The starting design was a 66-residue minibinder set against the bacterial flavin prenyltransferase UbiX.

Target sequence: MQNKTDQRIVVALTGASGSILGIRLIEELINGNTAVTGIVSQGAWKVIGHEMTGDFSPGQSLCRILAQRGKVRDLSLFRESADSETDAPEASGTTRFSAVVIMPCSMKTLSAVAHGYAGTLTARAADVALKERRGCILVPRETPLNRIHVENMGRAMDAGAQIVPPIPAFYTKGRTMDDAVDFIVGKILNLLAKPHRLFDSWEALLQAPDKKPATD

Starting binder sequence: GSREISLTDEDGDLRVFFHWNPLPNDPDNMEYFAVFFDADGRFLQFLDLDREAFLRLYRYVLRRAR

Modelled complex:
């Protein structure tokens, strides 16, 4: 039997709008009994300070954010590594993790991954995932895009990364920002083959939920 | 480090997650907190602690551990 912790996933937050996306993904993974290593870049701490409720700063940990939010049922599944610690376990090809997700992915981080410039633990974890043929999902958030951004996405794809811009659907029943976040997180969970209940499939939405069998 | 300790009190089973680690971006300083969960994993309380309060709570809970 495979140990669920053998499927550890690295989730890195970098300096692009949408820190809540990475946090919500971590919460869903942990509550689905998946071990997670979190990494937060210096740029991500600035974004968190602007976007999140609460008084968060670079002097805090992501573990503390998760604890204060109260949405995680088992914090023992969460481990945190500093983005500056390029010699951490995630920097080694022998350390077992099944995928890395960079969510949100800044254009700086996209460029580093696309060119194999592993100057941070986040970039190194992606580099390791690509060389070991593990999952590598980048959630780049930038608008508008210039040509260099598009070319870097193409280079990352050629190297084996999946590019998942944080684009919500307009056909789900939810109409709030939280519903948009859930849709995007659910898409990542699908790519990681993790079950979830964050949104209904298009097929389910086309079926009439109030239709009853004639024999009941 | 971190550690989860289970205990039973008058109101039922509890799980307490203890955290004591260097801050990731300021490793000369330690961060201490505890999180209380019910037996079903539902969040009950977050406690931000200094070192002395952390050690008092940790010893208190440990003496009552399963």
């Amino acid at each position: 039997m495979q140990n669920k912790t053998d499927q550890r996933i690295v989730v890195a937050l970098t300096g692009a709008s949408g820190s809540i996306l990475g946090i919500r993904l971590i919460e869903e993974l942990i509550n689905g009994n998946t071990a997670v290593t979190g990494i937060v870049s210096q740029g991500a701490w600035k974004v968190i300070g602007h976007e999140m409720t609460g008084d968060f700063s670079p002097g805090q940990s992501l573990c503390r954010i998760l604890a204060q939010r109260g949405k995680v049922r088992d914090l023992s599944l969460f481990r945190e590594s500093a983005d500056s610690e390029t010699d951490a376990p995630e920097a080694s090809g022998t350390t077992r993790f099944s995928a890395v997700v960079i969510m949100p992915c800044s254009m700086k981080t996209l460029s580093a991954v696309a060119h194999g410039y592993a100057g941070t633990l986040t970039a190194r974890a992606a580099d390791v995932a690509l060389k070991e043929r593990r999952g590598c999902i980048l959630v780049p958030r930038e608008t508008p895009l210039n040509r260099i951004h598009v070319e870097n996405m193409g280079r990352a794809m050629d190297a084996g990364a999946q590019i998942v811009p944080p684009i919500p659907a307009f056909y789900t029943k939810g109409r709030t920002m939280d519903d948009a976040v859930d849709f995007i997180v659910g898409k990542i969970l699908n790519l990681l083959a993790k079950p979830h209940r964050l949104f209904d499939s298009w097929e389910a939405l086309l079926q009439a939920p109030d239709k009853k069998p004639a024999t009941d | 480090g971190s550690r989860e300790i289970s205990l039973t009190d008058e109101d039922g089973d509890l799980r307490v997650f203890f955290h004591w680690n260097p801050l990731p971006n300021d490793p000369d300083n330690m961060e201490y907190f505890a999180v209380f969960f019910d037996a079903d994993g539902r969040f009950l309380q977050f406690l931000d602690l200094d070192r002395e309060a952390f050690l008092r709570l940790y010893r208190y809970v440990l003496r009552r551990a399963r």

The binder laid four strands and their loops across a stretch of target helices and loops. At the centre, its F33 and F46 rested on the helix bearing target C63, R64, A67 and Q68, while its F17, V35 and F37 gathered around target L75. Binder E31 hydrogen-bonded to target S61, and binder D48 formed a salt bridge with target R64. All structures and mutation effects described here were computed, not measured by experiment.

## Candidate 1: G41P

The loop mutation G41P left predicted affinity about the same. Proline lay against target R73, which glycine had only grazed, but the added contact brought no evident benefit, and the starting design was retained.

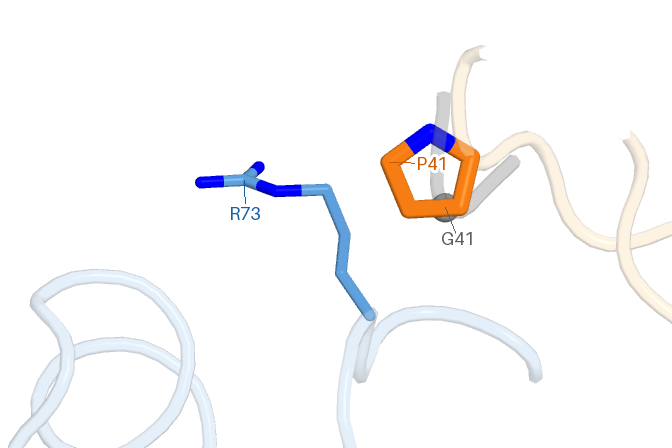
G41P beside target R73, with the old residue in gray, the new in orange and the target in blue. These views use one predicted model apiece and draw its polar contacts as dashes; some don't hold up in repeat predictions, and the text doesn't count them.

## Candidate 2: F17L, E31K, F33T

With F17L, E31K and F33T, the binder was predicted to bind far more weakly, and the set was dropped. No reliable pose emerged. Two rings that had covered target C63, R64, A67, L75 and S76 were gone, and the partner of target S61 had reversed its charge. Any of these changes could have been responsible.

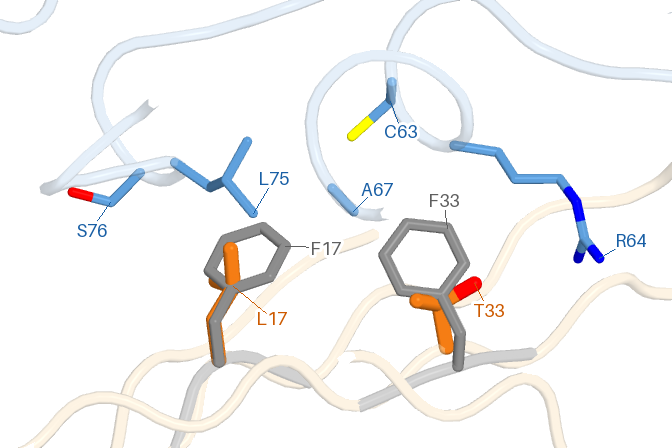
F17L and F33T, overlaid on the earlier pose, with target C63, R64, A67, L75 and S76.

## Candidate 3: S2D, F17Y

S2D and F17Y together raised predicted affinity, giving a new best design so far. Serine had made no steady contact, whereas aspartate formed a salt bridge with target R79. Tyrosine preserved the ring's packing on target L75 and S76. Elsewhere, binder D48 settled against target R64, and binder V35 left target L75. The new charge pair was a plausible source of the gain, though it was not isolated here.

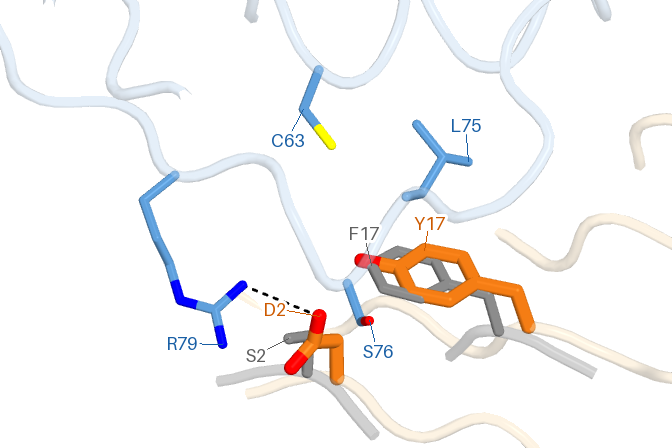
F17Y and S2D with target C63, L75, S76 and R79.

## Candidate 4: D48V

The D48V candidate was expected to be a weaker binder and was set aside. Valine on the fourth strand still touched target R64 but could not form a salt bridge, and binder F46 lost its contact with that arginine. The carboxylate may have both paired with the arginine and positioned it against the ring.

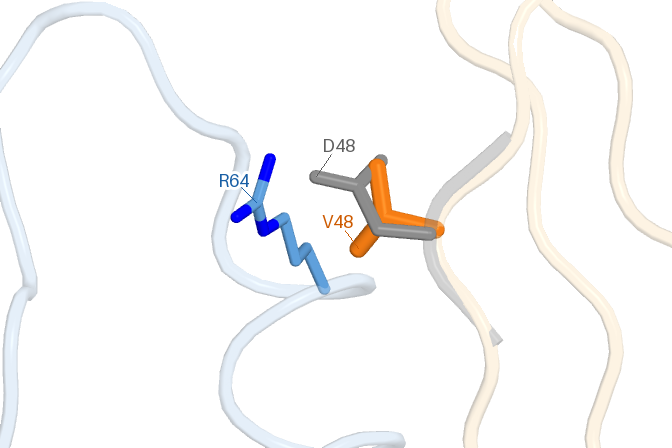
D48V beside target R64.

## Candidate 5: E4N, S6D, D26N

Carrying E4N, S6D and D26N, this candidate was predicted to bind more tightly and became the best design so far. On the first strand, E4N removed a negative charge near target D74 and brushed target S76, although S6D placed a new one near the same aspartate. Binder position 26 made no steady contact before or after, while binder P24 gained target A82. Since one like-charge pairing replaced another, the contacts did not clearly explain the gain.

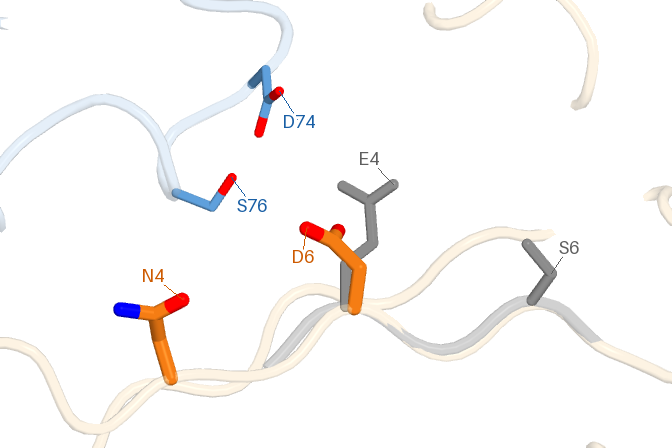
E4N and S6D with target D74 and S76, the old binder overlaid on the new pose.

## Candidate 6: D2S, F37Y, F46S

Combining D2S, F37Y and F46S made little difference to predicted affinity, and none was kept. Binder position 2 lost a light touch on target R79. The tyrosine stayed against target R73 and added a hydrogen bond to the backbone of target V72. Binder S46 traded packing on target R64, A67 and Q68 for a hydrogen bond to that arginine. Gains and losses may have cancelled.

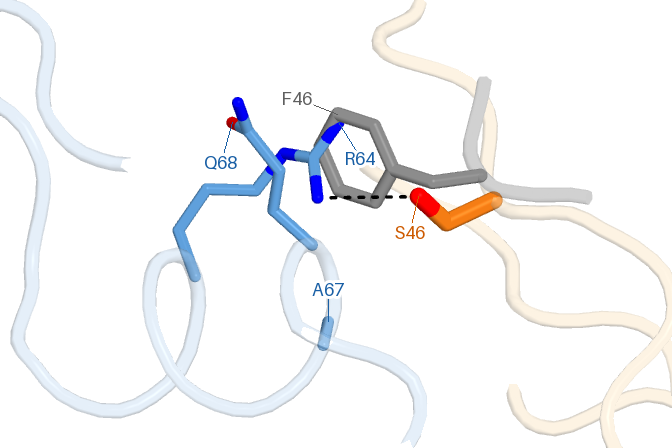
F46S with target R64, A67 and Q68.

## Candidate 7: F46S

For F46S alone, predicted affinity was much lower, so phenylalanine stayed. Serine again hydrogen-bonded to target R64, apparently a poor substitute for a ring spread across the helix. The contrast with candidate 6 suggested that its other mutations had compensated, perhaps through the tyrosine's backbone hydrogen bond.

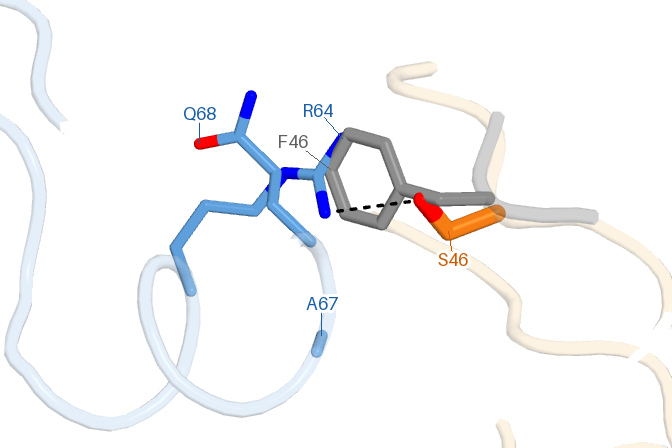
F46S as a single mutation, facing target R64, A67 and Q68.

## Candidate 8: F33W

F33W gave a design predicted to bind more weakly, and it was not adopted. The larger ring on the third strand kept target C63, R64 and A67 and also reached L75. However, binder P24 lost target A82, and binder F37 lost target R73. Extra bulk at the centre may have loosened the edges.

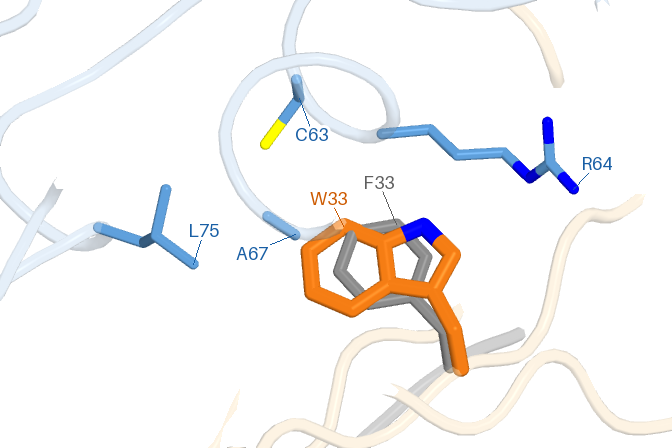
F33W among target C63, R64, A67 and L75.

## Candidate 9: G1M, P24N, F43T

G1M, P24N and F43T lowered predicted affinity and were discarded. The loop proline had nestled against target S61, E80 and A82, but asparagine found no lasting partner. Methionine lost glycine's faint contacts with target R79 and E80, while threonine still met target G70. Losing the proline's packing was a likely cost, evidently not repaid by new contacts such as a hydrogen bond from binder N25 to target E85.

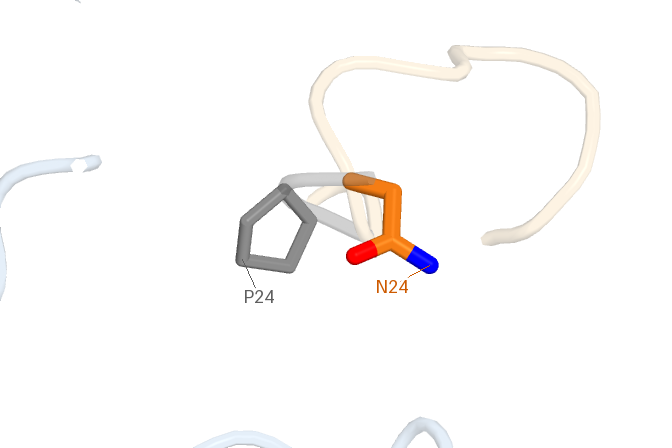
P24N, the old binder overlaid on the new pose, with no target residue near enough to draw.

## Candidate 10: F43L, F46W

A much weaker binder was expected from F43L with F46W, and neither was carried forward. Leucine only skimmed target A67 and G70, where phenylalanine had packed against the glycine. Tryptophan, despite its size, held target R64 but lost A67 and Q68. Binder E31 gained a salt bridge with target R64, yet the poorer fit seemed to outweigh it.

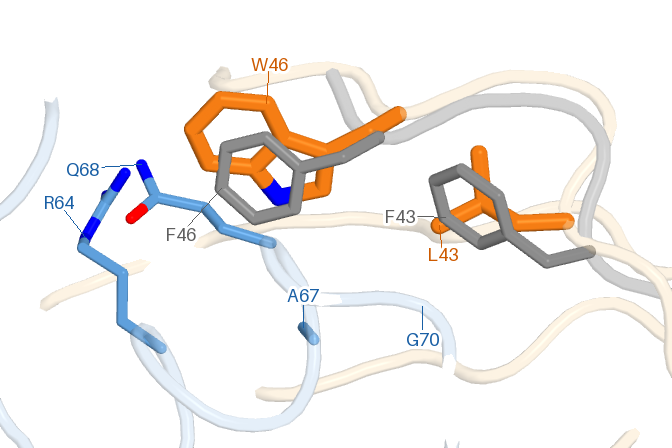
F46W and F43L with target R64, A67, Q68 and G70.

## Candidate 11: D2K

Predicted affinity was lower with D2K, so aspartate remained. In the best design so far it touched target R79 only lightly, and lysine made no steady contact. Charges act beyond touching distance, so the reversal may have turned attraction into repulsion.

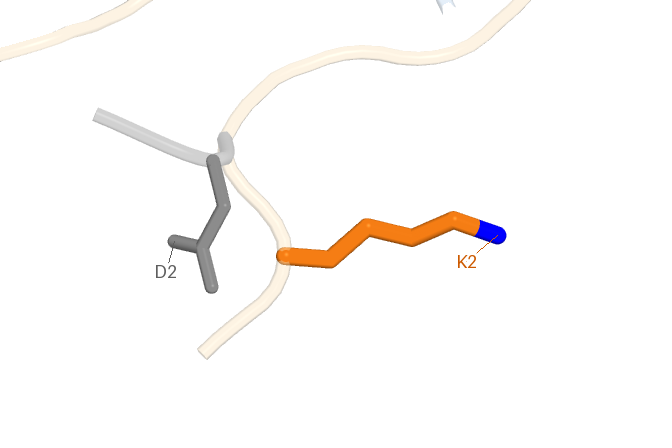
D2K, the old binder overlaid on the new pose, with no target residue near enough to draw.

## Candidate 12: E31R

The E31R candidate was predicted to bind far more weakly and was rejected. Glutamate had hydrogen-bonded to target S61, whereas the arginine variant could not be placed with confidence. A positive charge near target R64 was probably unfavorable, a reading consistent with candidate 2, which had lysine here.

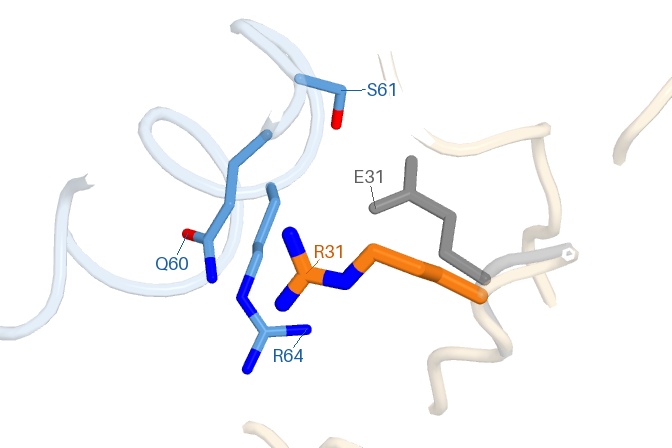
E31R, overlaid on the earlier pose, with target Q60, S61 and R64.

## Candidate 13: Y17F, F37Y

After Y17F and F37Y, predicted affinity was essentially unchanged, and candidate 5 remained the best design so far. Binder F17 covered target L75 and S76, where tyrosine had by then covered only the leucine. Binder Y37 again added a hydrogen bond to the backbone of target V72. Either both hydroxyl groups mattered little here, or their effects offset each other.

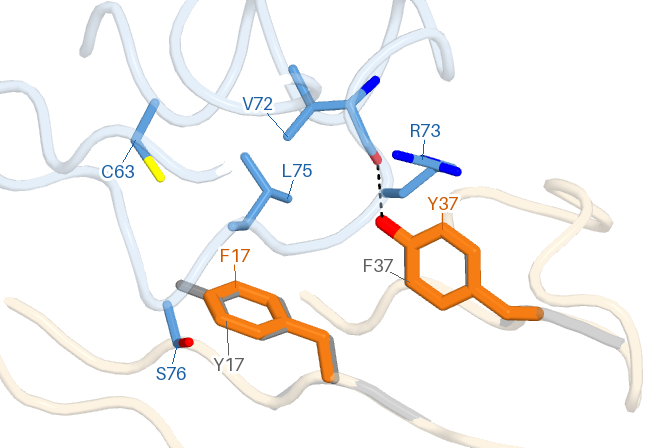
Y17F and F37Y with target C63, V72, R73, L75 and S76.

## Candidate 14: F37Q

With F37Q, the design was expected to be a stronger binder, and it became the best design so far. Phenylalanine had leaned on target R73, whereas glutamine hydrogen-bonded to the backbone of both V72 and R73. Loops often leave backbone groups unpaired, and a flexible amide, able to donate and accept hydrogen bonds, appeared to suit these better than a ring.

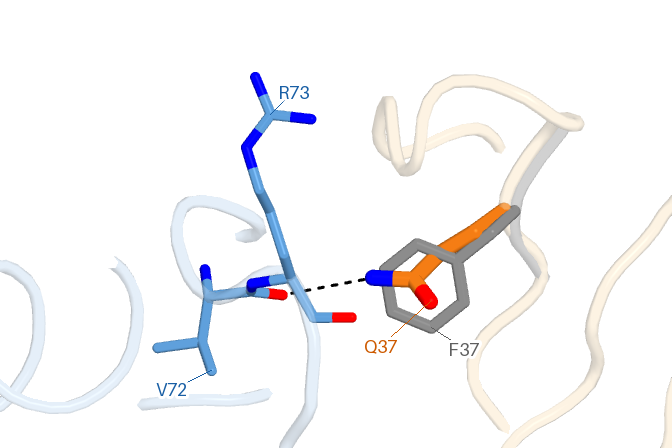
F37Q beside target V72 and R73.

## Candidate 15: P24L, F33S, F46Y

P24L, F33S and F46Y made predicted affinity far lower and were not kept. The model yielded no trustworthy pose. The proline that had met target S61, E80 and A82 changed along with both rings on the central target helix. Lost packing was a reasonable explanation, but no single mutation could be blamed.

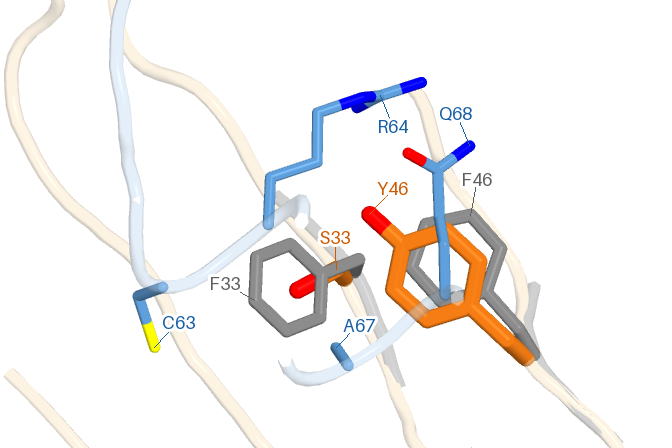
F46Y and F33S, overlaid on the earlier pose, with target C63, R64, A67 and Q68.

## The final design

Candidate 14 was the best overall, carrying S2D, E4N, S6D, F17Y, D26N and F37Q. Its interface was confidently modelled, and it was predicted to bind far more tightly than the starting design.

Final binder sequence: GDRNIDLTDEDGDLRVYFHWNPLPNNPDNMEYFAVFQDADGRFLQFLDLDREAFLRLYRYVLRRAR

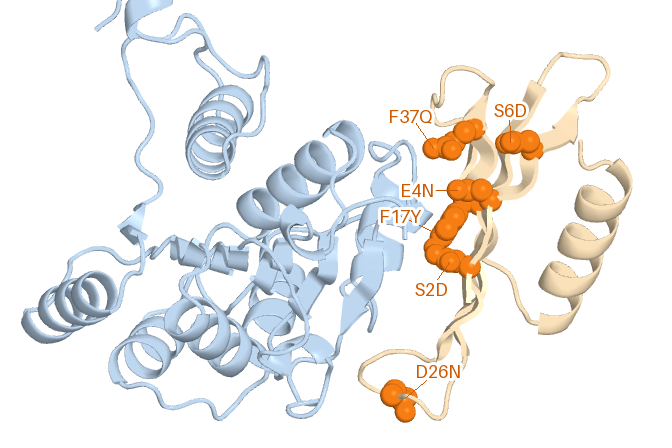
The final complex, with the target in pale blue, the binder in pale orange and side chains that differ from the start as orange spheres.

The predictions favored phenylalanines at binder positions 33 and 46, covering target C63, R64, A67 and Q68. Around them, the preferred designs kept an aromatic ring at 17 against target L75, phenylalanine at 43 against target G70, and proline at 24 against target S61, E80 and A82.

Among polar side chains, they favored acids at binder positions 2, 31 and 48, facing target R79, S61 and R64 respectively, and glutamine at 37 for the backbone of target V72 and R73. Binder N4 ended up hydrogen-bonded to target D74 and S76, although its contribution was never isolated.

The predictions argued against positive charge at binder position 2 or 31, against giving up the salt bridge at 48, and against resizing the central rings, since tryptophan at 33 and serine at 46 each lowered predicted affinity on its own.